The target is a fimbrial protein from Escherichia.

Target sequence: PPPACSISGGQTIEVQFRDLIIDSIDGNYGRQKVDYELSCDSDVRDPEWNMTLSWTGTATSYNDSAIETDVPGFGIELQHDGQRFKLNEPLSINATDFSQKPKLEAVPVKAADAVLTDTTFSAYATLRVDYQ

Starting binder: MSEELREELKKVLEEATESYEVIPSDDPNALAARVRFKGKEFNAVAFGYKDRNGKVLFQPSVNVQSPEAEELEEILFELLEKRGLYRPPR

Structure prediction before any mutation:
Amino acid sequence: PPPACSISGGQTIEVQFRDLIIDSIDGNYGRQKVDYELSCDSDVRDPEWNMTLSWTGTATSYNDSAIETDVPGFGIELQHDGQRFKLNEPLSINATDFSQKPKLEAVPVKAADAVLTDTTFSAYATLRVDYQ
Amino acid sequence: MSEELREELKKVLEEATESYEVIPSDDPNALAARVRFKGKEFNAVAFGYKDRNGKVLFQPSVNVQSPEAEELEEILFELLEKRGLYRPPR
Repeated sequence: PPPACSISGGQTIEVQFRDLIIDSIDGNYGRQKVDYELSCDSDVRDPEWNMTLSWTGTATSYNDSAIETDVPGFGIELQHDGQRFKLNEPLSINATDFSQKPKLEAVPVKAADAVLTDTTFSAYATLRVDYQ
Repeated sequence: MSEELREELKKVLEEATESYEVIPSDDPNALAARVRFKGKEFNAVAFGYKDRNGKVLFQPSVNVQSPEAEELEEILFELLEKRGLYRPPR
């Protein structure tokens, strides 16, 4: 059977956003790498295995690739290779060469009518690796 | 983005990579390229945004998390900053 694989050994991945300029939030600005690792309980690999990456969380009402933060109208989108990474939609990844894992970036986004002020925020999501 | 900014980004790519090819992007404020760096191929994107004064700046990103990709990304940040096209966060 395929090995059991996990993201960062099941540990929390913390993504720290620095001082953001609210008026610059546009879906490009403020990108932060999600620094995750892939590991498995054996080194057996088969290129025929369909390995996928996906993530879950509370989606915003205005962006199906972004999770809600605790600040109304402000969300965090994930992207890979400049493309939105939709919540709950599997992304195929290289099952044998983990150096090819996608670079995931967390990107601030806001609702069109959001009125944002300087404040701290937090958001939570789960990143998963699976065979499909 | 303006043609002048596109040319500046191409100069950054010429300095950073062995070769590059600009590829299509759906974002008119981004420039995407397929690049060769240390014998490996990557996709790189410079994402344009406006700072609080309306100046256009760029944040680079390389599509994978490998040692060579991270090295390339650091070079892109450094070259963009040198040209006044990237400002590190405080």

Nothing here is measured; every structure and every effect on binding is a model's prediction.

Determine whether the Y49H/S61H candidate is predicted to retain, exceed, or fall short of the binding of the starting design, the first baseline.

Result: It falls far short. Binder Y49 rests against target Y29, and binder S61 hydrogen-bonds to target E105. With two histidines, the binder cannot be placed reliably. A smaller ring at 49 or crowding at 61 could be responsible.

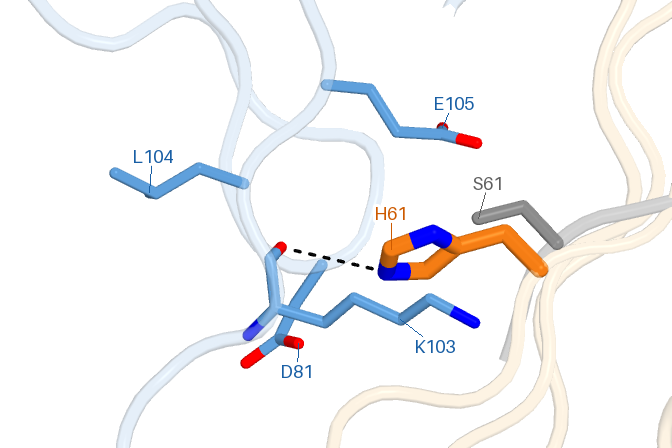
S61H with target D81, K103 and E105; old side chains are gray, new ones orange and target residues blue. Here and below, any dashes link polar atoms that lie close in one sampled model; the description keeps to bonds found in a majority of the models.

Is the predicted effect of F47Y/N63H/E73G on affinity positive, negative, or null?

Result: Strongly negative. In the baseline, F47 lies against target N28, R31 and G82. Binder N63 contacts target D81 and pairs backbones with target K103, which also forms a salt bridge with binder E73. Glycine cannot keep that bridge, but no dependable complex emerges, and the three effects are inseparable.

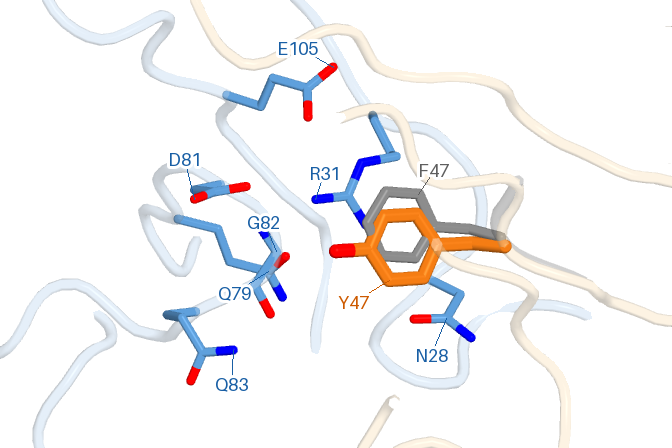
F47Y overlaid on the baseline pose, with target N28, R31 and G82.

Is modelled binding gained or reduced with F47I?

Result: Greatly reduced. The binder finds no convincing position. In this background, branched isoleucine apparently cannot replace the flat ring against target N28, R31 and G82.

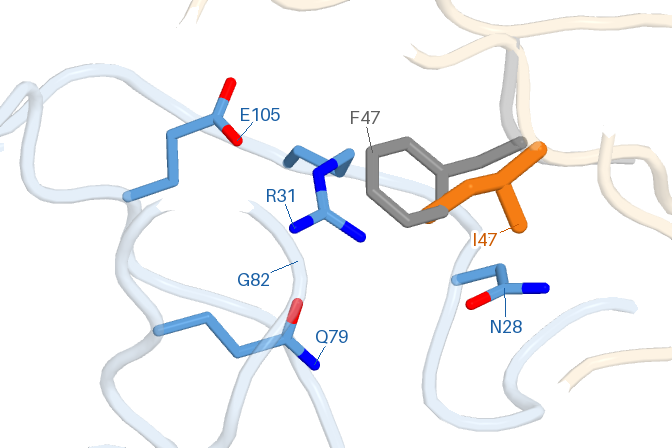
F47I overlaid on the baseline pose, with target N28, R31 and G82.

Determine whether I23R retains, exceeds, or falls short of the baseline's predicted binding.

Result: It exceeds it, and I23R enters the baseline. Neither residue at this loop position contacts the target consistently, although binder N43 now nestles against target D81. The benefit may be indirect.

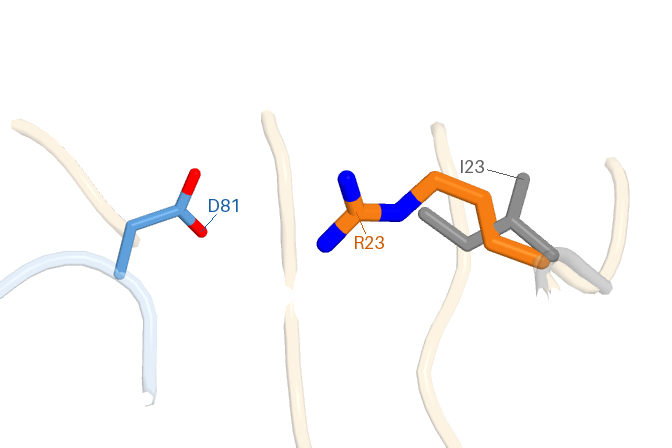
I23R with target D81.

Is the computed effect of F47H/Q65S on affinity positive, negative, or null?

Result: Strongly negative. Binder H47 still meets target N28 and R31, even hydrogen-bonding to the latter, but loses G82. Binder Q65 lies along target K101 and K103 and pairs backbones with K101, whereas serine only grazes them. Both smaller side chains may sacrifice useful packing.

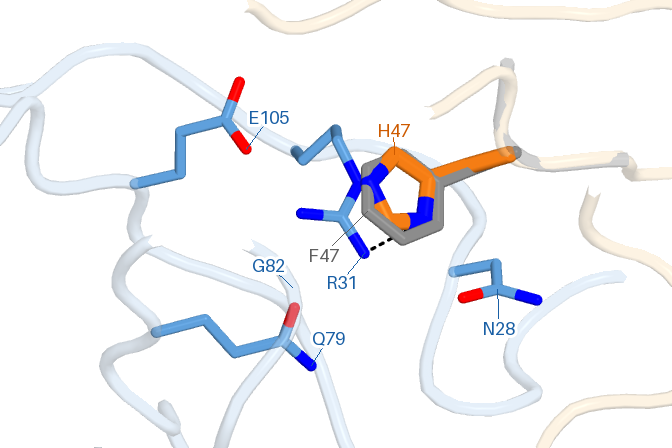
F47H with target N28, R31 and G82.

Is predicted binding gained or reduced with F47I/E70D/R90Q?

Result: Greatly reduced. Baseline E70 forms a salt bridge with target K33, and binder R90 brushes target R18. The candidate has no trustworthy placement, which F47I alone could explain.

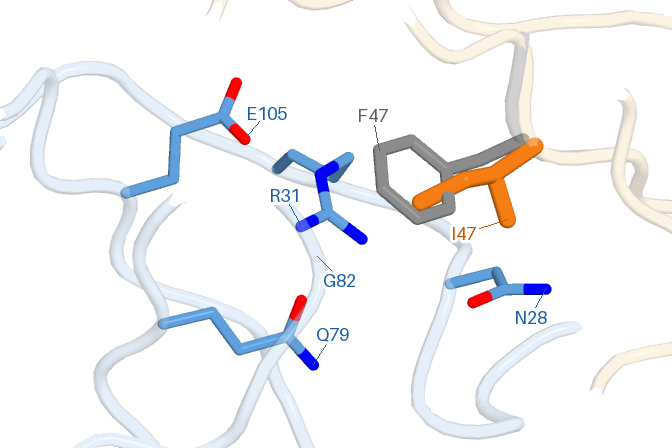
F47I superimposed on the baseline pose, with target N28, R31 and G82.

Determine whether R90W retains, exceeds, or falls short of the baseline's modelled binding.

Result: It roughly retains it, and the baseline stands. Tryptophan gives up a glancing contact with target R18, which seems to contribute little.

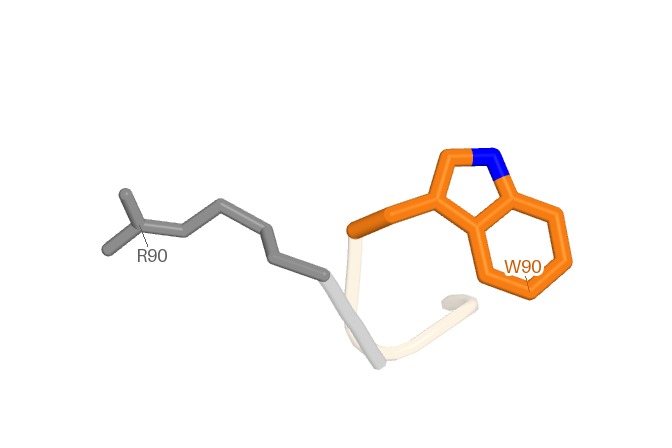
R90W on the binder.

Is the predicted effect of S25T on affinity positive, negative, or null?

Result: Essentially null, so it is not kept. Neither serine nor threonine in this loop has a lasting target contact.

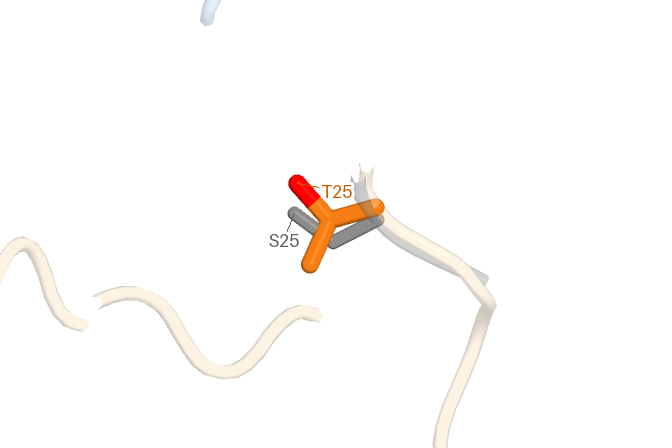
S25T on the binder.

Is computed binding gained or reduced with D27P/F47L?

Result: Reduced. Binder D27 hydrogen-bonds to target N28, while proline, lacking a polar side chain, only skims N28 and G82. Binder L47 keeps target N28 and R31 but loses G82. Either loss could matter.

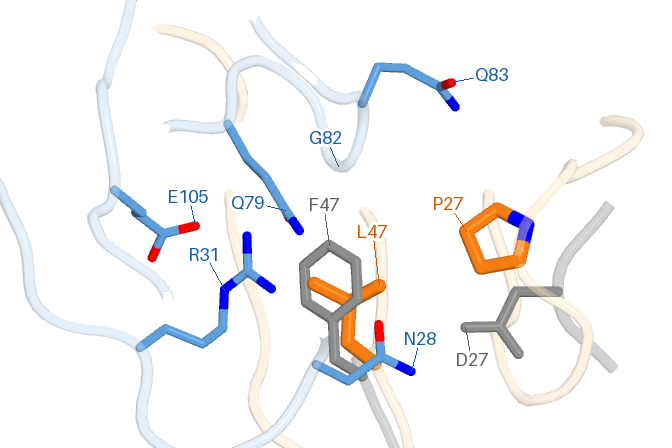
D27P/F47L with target N28, R31 and G82.

Determine whether F47I, now alongside binder R23, retains, exceeds, or falls short of the baseline's predicted binding.

Result: It falls far short. Without the ring against target N28, R31 and G82, the complex is again uncertain. Binder R23 does not compensate.

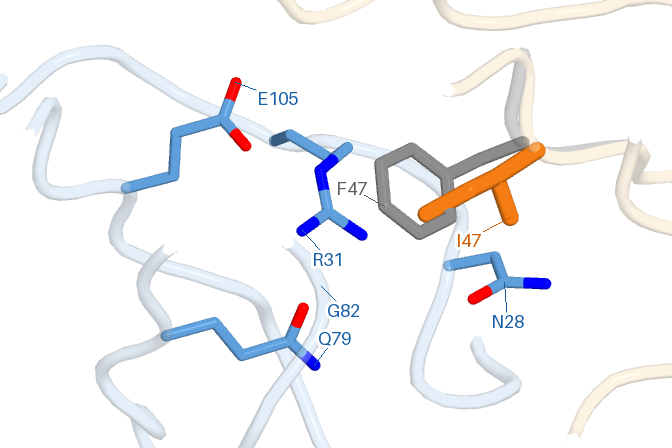
F47I overlaid on the baseline pose, with target N28, R31 and G82.

Is the modelled effect of G48N on affinity positive, negative, or null?

Result: Strongly negative. The backbone of binder G48, in the third strand, hydrogen-bonds to target N28. Asparagine loses this bond and only grazes target D26 and N28, suggesting that a side chain obstructs close approach.

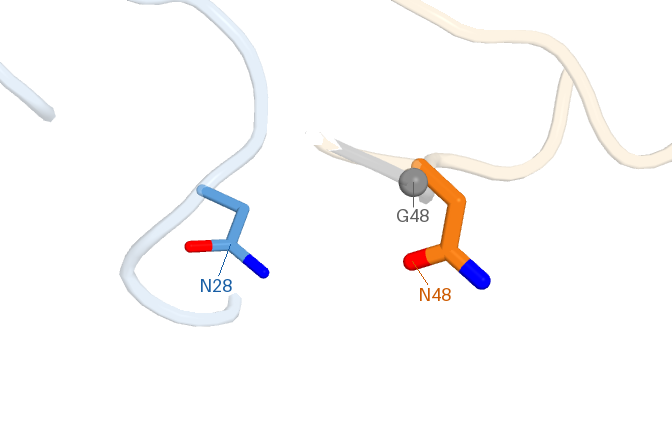
G48N with target N28.

Is predicted binding gained or reduced with R23M/G48S?

Result: Greatly reduced. Even serine at 48 loses the backbone bond to target N28, consistent with a need for glycine. Binder position 23 still has no stable contact, but binder N43 stops packing against target D81, so removing the arginine may contribute.

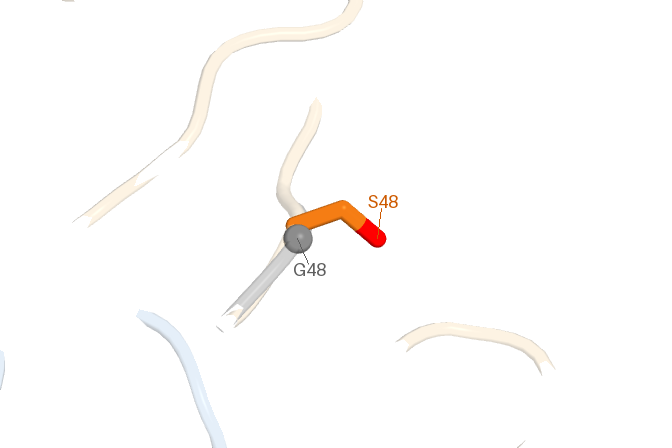
G48S on the binder.

Determine whether D27N/F47I/N63D retains, exceeds, or falls short of the baseline's computed binding.

Result: It exceeds it, and all three mutations join the baseline. Binder N27 keeps the hydrogen bond to target N28, and binder I47 sits against target N28 and R31. Binder D63 preserves the contacts with target D81 and K103 and adds a backbone hydrogen bond to target H80, despite D81's like charge.

Nearby, binder Q65 gains hydrogen bonds to target K33 and the P102 backbone, and binder S66 pairs backbones with target S99. Binder N43 loses its hold on target D81, while binder E73 no longer sits near the like charge of target E105. A better-anchored 63–66 loop may be why isoleucine is now tolerated, but no single mutation can be credited.

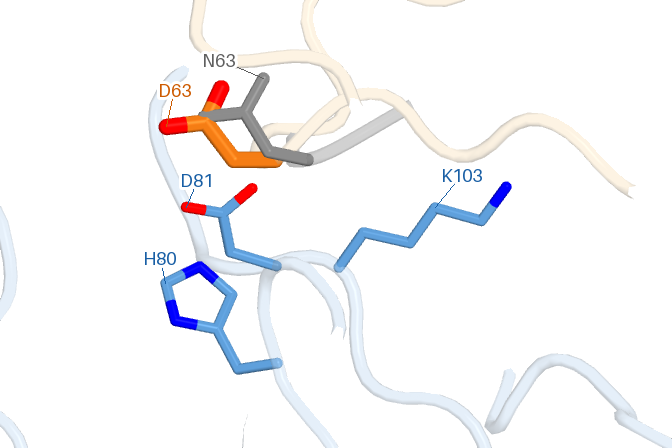
N63D with target H80, D81 and K103.

Is the predicted effect of R87E/R90Q on affinity positive, negative, or null?

Result: Positive, and both are carried forward. Neither arginine engages the target steadily in the baseline. Binder E87 does not either, and Q90 merely brushes target R18. The contacts do not explain the gain.

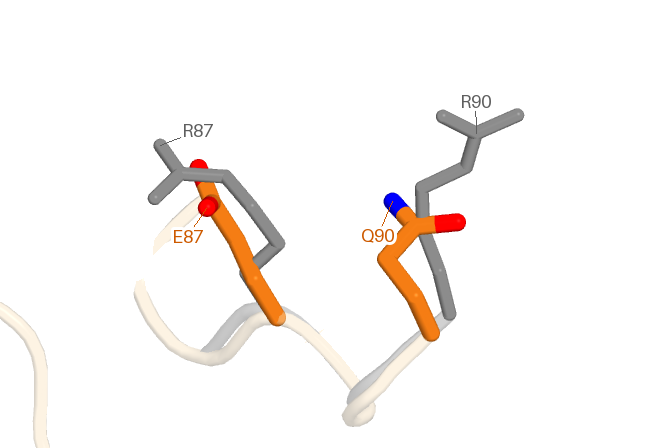
R87E/R90Q on the binder.

Is modelled binding gained or reduced with Q59E?

Result: Neither; it is about unchanged, and Q59 stays. Glutamate in the fourth strand still leans on target R31 but loses the hydrogen bond to its backbone and lies near acidic target E105. Attraction to the arginine may offset these costs.

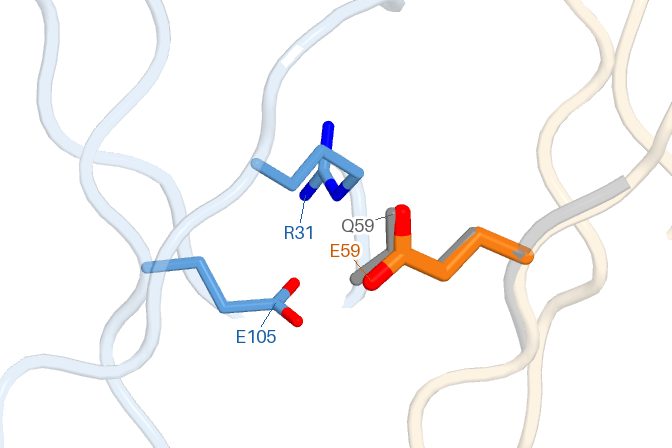
Q59E with target R31 and E105.

Determine whether I47N/Q59Y retains, exceeds, or falls short of the baseline's predicted binding.

Result: It falls far short. Binder I47 and Q59 both press against target R31, and replacing them leaves no reliable arrangement. Polarity at 47, bulk at 59, or both may spoil this shared patch.

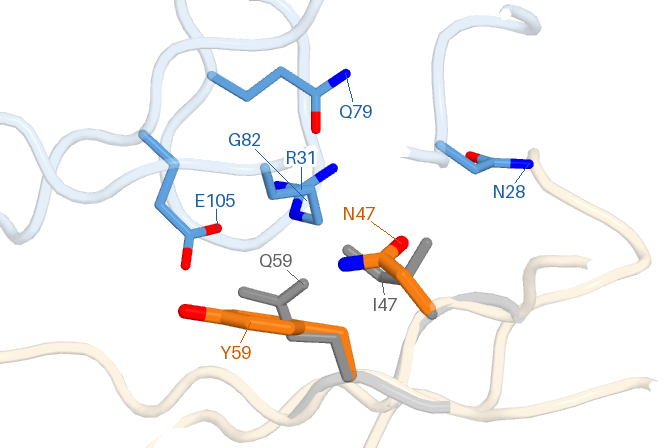
I47N/Q59Y overlaid on the baseline pose, with target N28, R31 and E105.

Is the computed effect of Q59W/E70D/E73W on affinity positive, negative, or null?

Result: Strongly negative. The binder shifts. Its W59 keeps the bond to the target R31 backbone but now lies on target R18, L20, Y29 and G30. In the second helix, W73 trades the salt bridge with target K103 for contact with target R18 and Q32. Binder D70 turns a faint contact with target K33 into a salt bridge, though near acidic target D35.

Binder Y49 and R52 pick up target S24 and D23, respectively. However, binder R23 loses the salt bridge it makes with target D81 in this baseline, and binder N27 and D63 lose hydrogen bonds to target N28 and H80. The new contacts apparently cannot repay these losses.

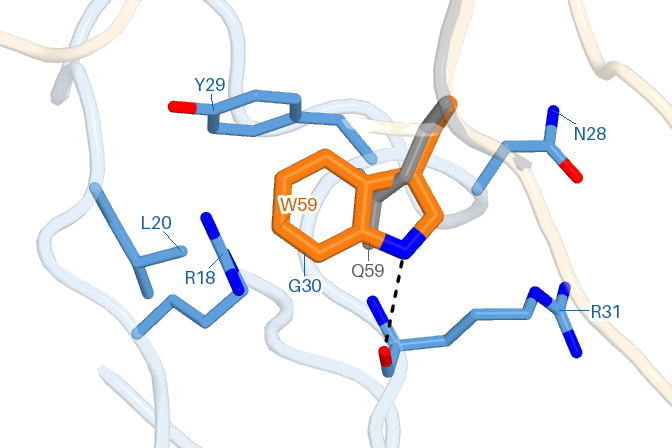
Q59W with target R18, L20, Y29 and R31, the old binder overlaid on the new pose.

Is predicted binding gained or reduced with N43F/D51M/S66Q?

Result: Greatly reduced. Binder N43 and D51 only skim target D81 and S24, while binder S66 fits against target S99 and pairs with its backbone. No credible complex forms, perhaps because hydrophobic groups now face polar ones or glutamine crowds the loop.

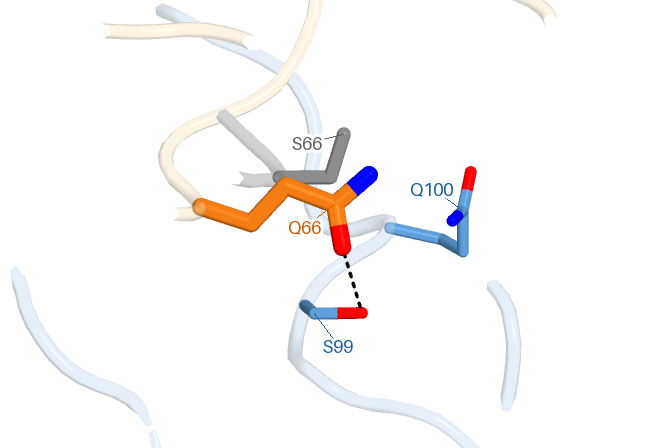
S66Q with target S99 and Q100.

The best design overall carries I23R/D27N/F47I/N63D/R87E/R90Q. It is predicted to bind far better than the start, with a confidently modelled interface.

Final binder: MSEELREELKKVLEEATESYEVRPSDNPNALAARVRFKGKEFNAVAIGYKDRNGKVLFQPSVDVQSPEAEELEEILFELLEKRGLYEPPQ

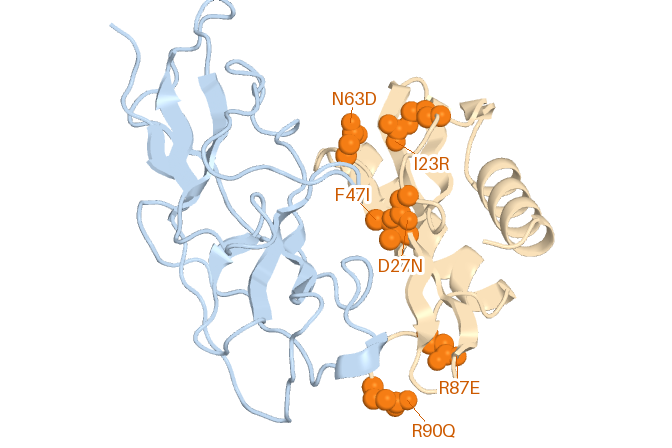
The final complex, with the target pale blue, the binder pale orange and side chains that differ from the start as orange spheres.

The predictions favor a largely polar interface with two main patches. Around target N28, Y29 and R31, they favor a hydrogen-bonding side chain at binder 27, glycine at 48, and glutamine or glutamate at 59, with binder Y49 retained. Binder 47 suits a hydrophobic side chain, but context matters: phenylalanine serves in the early designs, while isoleucine succeeds only alongside D27N/N63D.

Along target S99 to K103, they favor backbone pairing by the binder's 63–66 loop, with aspartate at 63, valine at 64, a long polar glutamine at 65 and a small serine at 66. Binder R23 and E73 add salt bridges to target D81 and K103, and binder S61 hydrogen-bonds to target E105. Replacing the binder's arginines at 87 and 90 together also helps, for unclear reasons.

The predictions disfavor a side chain at binder 48 and F47I on its own. Aromatic residues at 59 and loss of E73 also look risky, although both occur only in combination with other mutations.